Minibinder design against a DUF2505 domain-containing protein

Target sequence: MPTPLKVTQQYDAPAAEVFALYNDRDFIQGRLDDSGALDPKVQAFEPTEDGVTIVTRQAIPASVLPSMVASMIQGDPATERTETWKADGEGYTADFLLTVKGAPATIKGTMSLVNAGPGSTLTVVGTAAVPIPLFGSKIEGVIAKQITELLAMEETYTRARLAG

Starting binder: MSIREEFEEIVEELVEEGSKKEALFALIIFAPFFKQMAYLEAFKESKKNGKDKKIDKDELVEEEKKAFKILRNMYEILKERR

This is the structural model for those sequences.
Amino acid sequence: MPTPLKVTQQYDAPAAEVFALYNDRDFIQGRLDDSGALDPKVQAFEPTEDGVTIVTRQAIPASVLPSMVASMIQGDPATERTETWKADGEGYTADFLLTVKGAPATIKGTMSLVNAGPGSTLTVVGTAAVPIPLFGSKIEGVIAKQITELLAMEETYTRARLAG
Amino acid sequence: MSIREEFEEIVEELVEEGSKKEALFALIIFAPFFKQMAYLEAFKESKKNGKDKKIDKDELVEEEKKAFKILRNMYEILKERR
Repeated sequence: MPTPLKVTQQYDAPAAEVFALYNDRDFIQGRLDDSGALDPKVQAFEPTEDGVTIVTRQAIPASVLPSMVASMIQGDPATERTETWKADGEGYTADFLLTVKGAPATIKGTMSLVNAGPGSTLTVVGTAAVPIPLFGSKIEGVIAKQITELLAMEETYTRARLAG
Repeated sequence: MSIREEFEEIVEELVEEGSKKEALFALIIFAPFFKQMAYLEAFKESKKNGKDKKIDKDELVEEEKKAFKILRNMYEILKERR
């Protein structure tokens, strides 16, 4: 059974101001650099008529892994995070997908950025799925917690950029 | 309980009751996150101090050592498993 996750972020700026940051490749790179990610990269940044598709990646070089482990996998273990944003009324929504290369782990869901009084709220709702018998649900739980904490750090980074 | 400690518990259970392949998948799933786990823990400690919200370099080094030790221990366990 996939493990649910739900995370919110709060901002003092309207949704359009927050989305203007998401629609800025340098902001996305800076947020990723600030996250403690290994080998962080913006793989794709593709503006659309009323949104943006963003693909980011972090990876651990196989050379950091013991050689016997590295020989059992194809290439560097990596996460890839895809967000497909679009305008939705006065706010914005996205589908997101995070996968781990070399292992059967998937996190997916939706993001919703809406005005809340003079500010805005980002709501992330999704599931973590690790189809490994007996142990998958425990791994899912830890991944969901990791993503929750990462999103909290991203909130801090974004708030700082909005203030500046 | 920290994410690092929870992961460590999963690895111990996998060694005792799981297969080598299942434990290897767990290692590969968490490998891209190990440095980030350390960074997040240092970030939380920095927020407790309340001043700059900047990550304390000494805390980051300490957390990185803990995370790297888990990775090394996992490898040694997997290498010895029959």

Every structure and outcome here is computed from a predicted interface, not measured.

Trial 1. What K35P does to predicted binding is leave it about as is. In the binder's second helix, proline keeps the lysine's contact with target L38 and adds I60, while neighboring binder Q36 loses hydrogen bonds to target S35 and Q146. Gains and losses may cancel. The starting design remains the current lead.

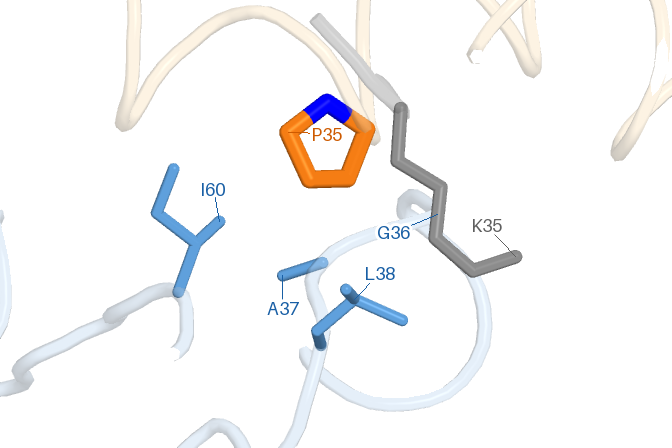
Binder K35P, with the old side chain gray, the new one orange, and target G36, A37, L38 and I60 blue. Here and below, any dashes link polar atoms that lie close in one sampled model; the text goes by what most predictions agree on, which may be fewer bonds.

Trial 2. The K44E mutation largely spares predicted affinity for the target. Lysine forms a salt bridge with target E149, whereas glutamate finds no lasting partner. That bridge appears dispensable, but the mutation is not kept.

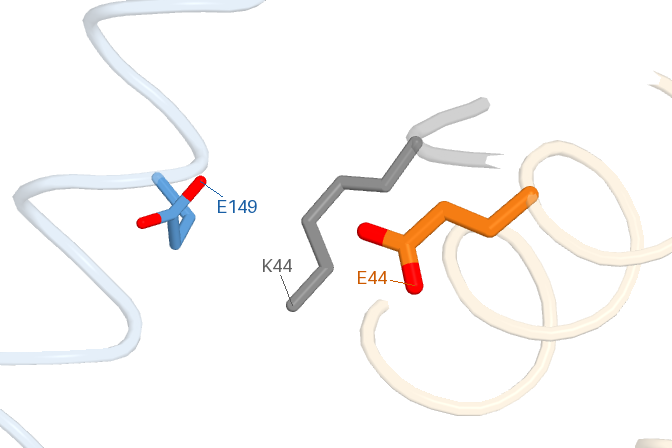
Binder K44E with target E149.

Trial 3. Where E13R, I29V and K35R are made, modelled affinity is roughly preserved. Binder R13 replaces a salt bridge to target K138 with a pairing of like charges. The smaller V29 retains target A105 and I143 but loses A103 and I139. Binder R35 adds hydrogen bonds to the backbone of target G36 and A37, possibly compensating. None is carried forward.

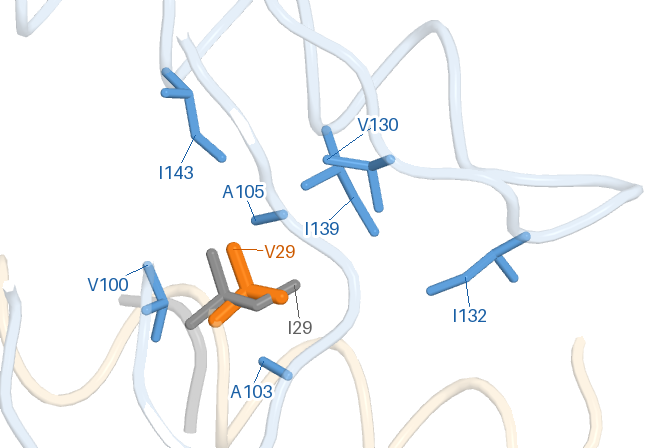
Binder I29V with target residues including A103, A105, I139 and I143.

Trial 4. As far as binding the target goes, P32W is predicted to be about neutral. Proline rests against target P77, A78 and T79, its backbone hydrogen-bonded to Q58. Tryptophan retains only T79 among these but reaches the hydrophobic target residues I60, L98, V100, I107 and I143. There seems to be room for bulk without a net reward, and the current lead stands.

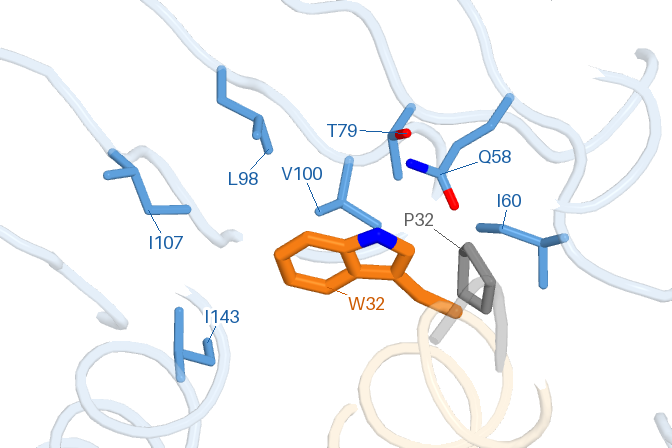
Binder P32W with target residues including I60, T79, L98 and V100.

Trial 5. What F30L, F33M and K44P do to computed binding is weaken it. Binder L30 only grazes target I139 and V142, where phenylalanine sat snugly. Binder M33 keeps target Q146 but loses T79, and binder P44 gives up the bridge to target E149. Thinner hydrophobic packing or a proline straining the helix could be responsible, but the trial cannot separate them. All are dropped.

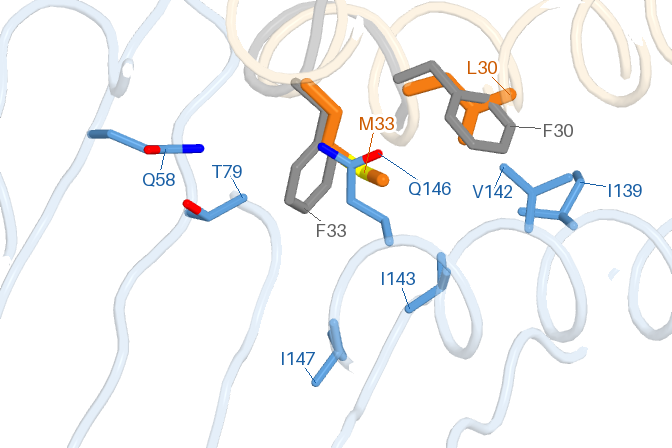
Binder F33M and F30L with target residues including T79, I139, V142 and Q146.

Trial 6. The E6Q, E17L and F30H mutations severely compromise predicted affinity. In the current lead, E6 forms a salt bridge with target K145, E17 skims target F135, and F30 lies against target I139 and V142. The mutant cannot be placed reliably on the target, so its contacts are unknown. A polar histidine facing hydrophobic residues is one plausible cause, and the loss of charge at position 6 is another. The set is discarded.

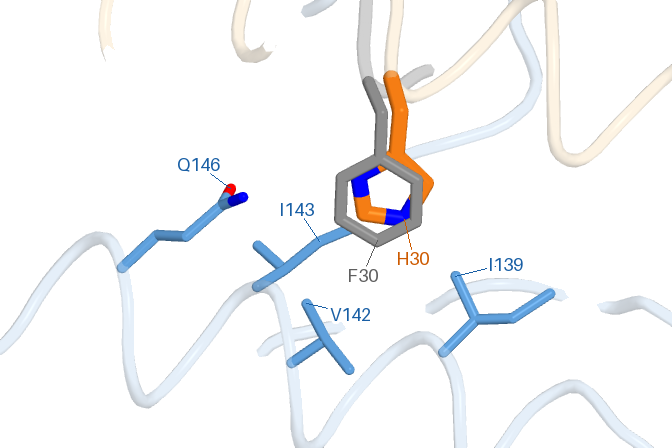
Binder F30H with target I139, V142, I143 and Q146.

Trial 7. Where L14M, I28K and K35Y are made, expected affinity holds about steady. Binder M14 and Y35 keep their predecessors' contacts with target F135 and L38, respectively. Binder K28 retains target G102 but loses I73 and A103. Binder L27 picks up target I73, which may cushion that loss. The current lead is unchanged.

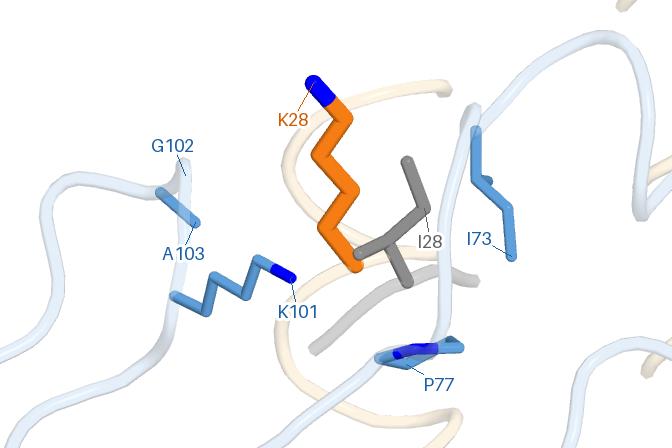
Binder I28K with target residues including I73, G102 and A103.

Trial 8. For predicted binding, E13K is essentially neutral. Lysine still touches target F135 but forfeits the glutamate's salt bridge to K138. As with arginine in trial 3, charge reversal here seems tolerated. The mutation is not adopted.

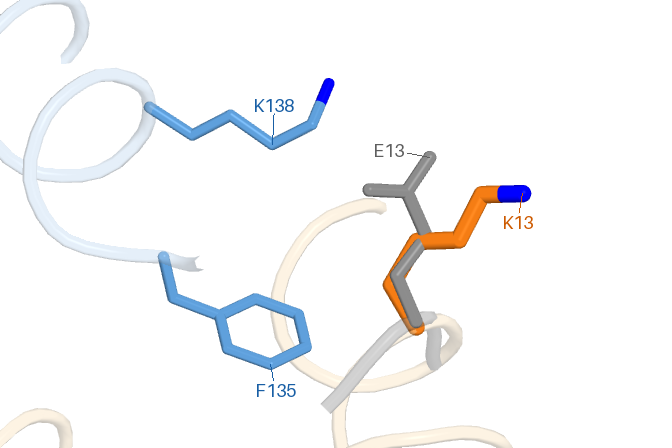
Binder E13K with target F135 and K138.

Trial 9. What I3L, F25L and L40I do to predicted binding is strengthen it. Binder L3 keeps target K145, Q146 and E149, and binder I40 keeps target Q146, E149, L150 and M153. At position 25, leucine holds target I132 but loses the ring's contacts with A103 and P104. These contacts do not explain the gain, and no single mutation can be credited. All three enter the current lead.

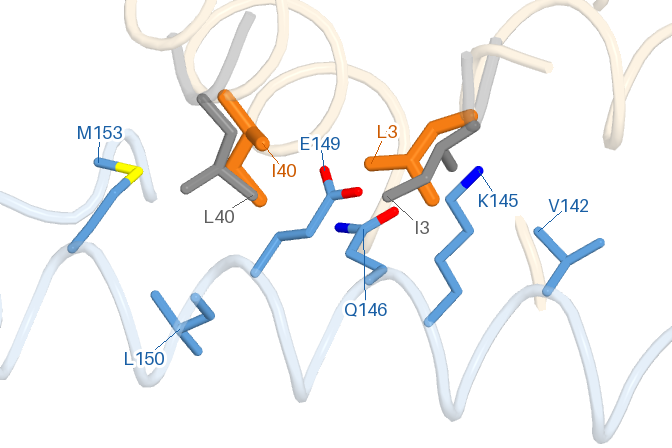
Binder L40I and I3L with target residues including K145, Q146, E149 and M153.

Trial 10. The L25F, P32F and I40L mutations compromise modelled affinity. Binder F25 trades target I132 for A103 and P104, while binder L40 loses target Q146 and L150. Binder F32 adds target I60 and V100 to the proline's contacts. Since tryptophan was tolerated at position 32, undoing part of trial 9 may matter more than the added bulk, though neither effect is isolated. The current lead stays.

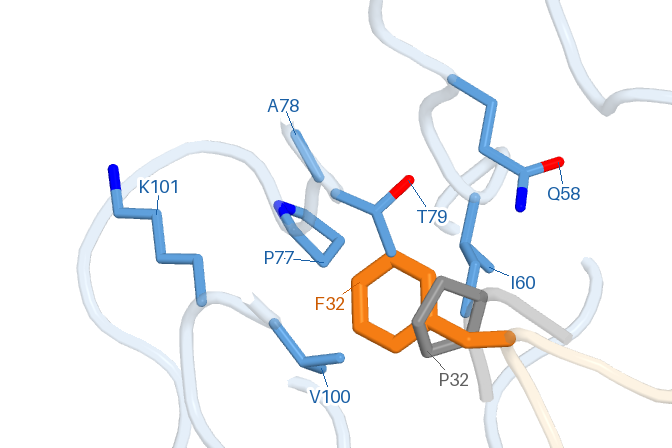
Binder P32F with target residues including I60, P77, T79 and V100.

Trial 11. Where L24N, I40Y and L78I are made, predicted affinity falls steeply. Binder N24 hardly reaches target M72, which leucine covered, while binder I78 stays in touch with it. Binder Y40 hydrogen-bonds to target E149 and keeps M153 but loses Q146 and L150. Polar groups may be poor substitutes for aliphatic packing at either position 24 or 40. The set is rejected.

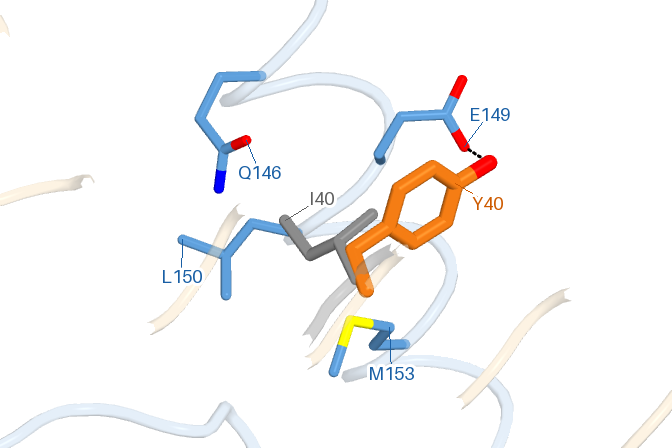
Binder I40Y with target Q146, E149, L150 and M153.

Trial 12. As far as computed binding goes, L24M is close to neutral. Methionine keeps the leucine's contact with target M72 and extends to V69. Either hydrophobic side chain appears to suit this patch, and leucine is retained.

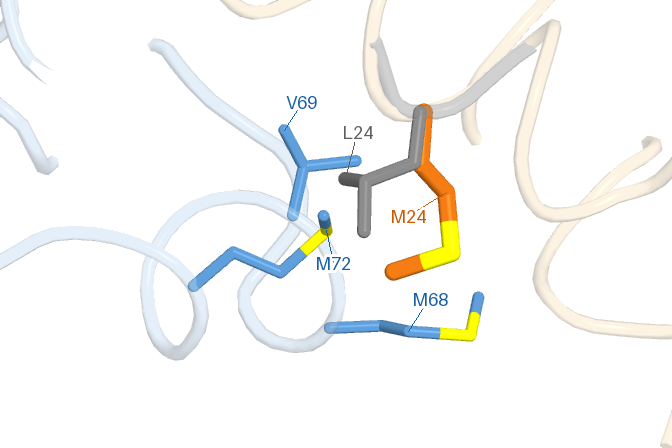
Binder L24M with target M68, V69 and M72.

Trial 13. What F33I does to expected binding is leave it much the same. In the current lead, the ring meets target T79, V100, I143 and Q146, and its backbone hydrogen-bonds to Q146. Isoleucine keeps only the packing against Q146. New contacts elsewhere, such as binder F30 with target V142, may compensate, although others are lost. The mutation is set aside.

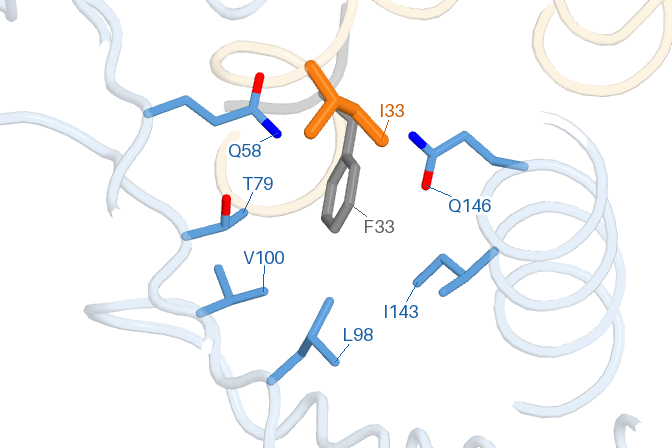
Binder F33I with target residues including T79, V100, I143 and Q146.

Trial 14. The F34I mutation boosts predicted affinity for the target. Neither side chain makes a persistent target contact, so the effect is probably indirect, perhaps through how the binder's second helix settles. Binder K20 gains target M72 and binder L25 gains target A103, while binder L3 loses target E149. This variant becomes the current lead.

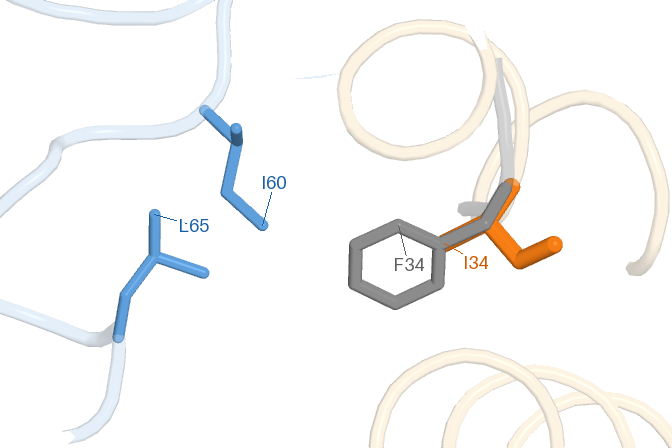
Binder F34I with target I60 and L65.

Trial 15. Where D52Q is made, modelled affinity drops. This binder loop position has no stable target partner before or after. Elsewhere, binder K79 loses target M68, and the backbone of binder P32 gains a hydrogen bond to target Q58. The contacts offer no clear explanation, and aspartate stays.

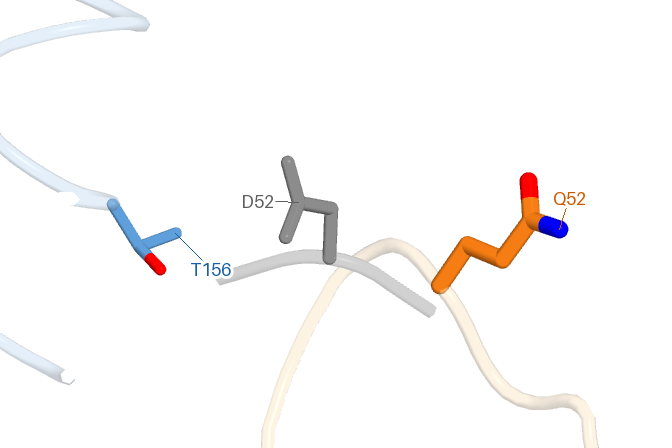
Binder D52Q with target T156.

Trial 16. As far as binding the target goes, E13D is computed to be roughly neutral. The shorter aspartate preserves the salt bridge to target K138, while its packing shifts from K138 to F135. This fits the tolerance already seen at this position, and the mutation is not kept.

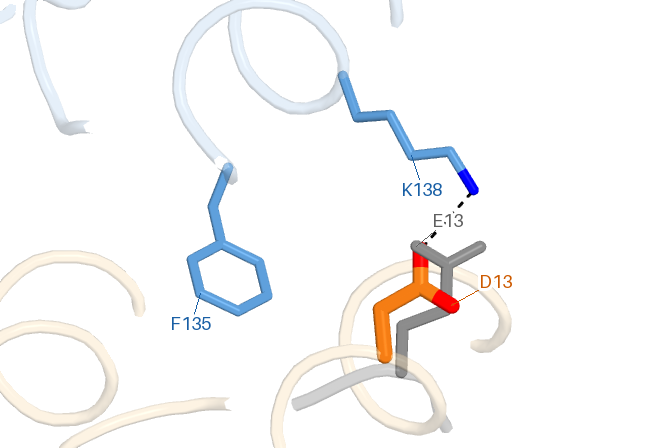
Binder E13D with target F135 and K138.

The best design comes from trial 14 and carries I3L, F25L, F34I and L40I. It is predicted to bind far better than the start, with a confidently modelled interface.

Final binder: MSLREEFEEIVEELVEEGSKKEALLALIIFAPFIKQMAYIEAFKESKKNGKDKKIDKDELVEEEKKAFKILRNMYEILKERR

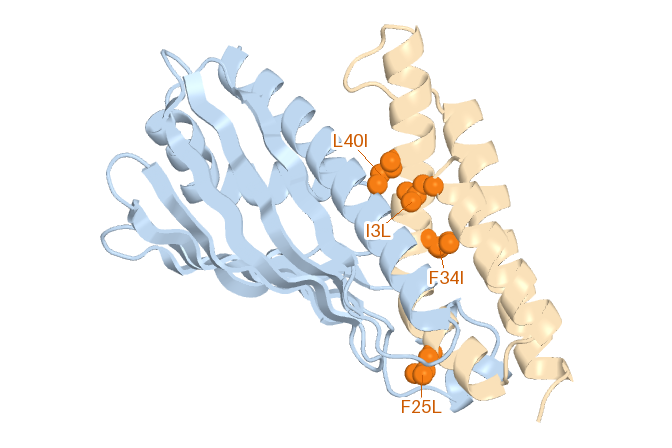
The final complex, with the target pale blue, the binder pale orange, and side chains that differ from the start as orange spheres.

The predictions favor a largely hydrophobic interface carried by the binder's second helix. Binder L24, L25, I28, I29 and F30 cover target M72, I73, A103, I132, I139 and I143, while binder I40 and F43 cover the region around target M153. Between these patches, binder Q36 and Y39 supply hydrogen bonds, though neither was varied. On the first helix, binder L3, F7 and I10 lie along target K138 to Q146, and binder E6 pairs with target K145.

The favored binder side chains are aliphatic: leucine at 3 and 25 with isoleucine at 40, as a set, and isoleucine at 34. Position 24 accepts leucine or methionine, and 33 accepts phenylalanine or isoleucine. Position 35 is permissive, charge reversal at 13 or 44 changes little, and extra bulk at 32 brings no predicted gain. The predictions argue against D52Q and, less certainly because these came in combinations, against polar residues at 24, 30 or 40, a smaller side chain at 30, neutralizing E6, and proline at 44.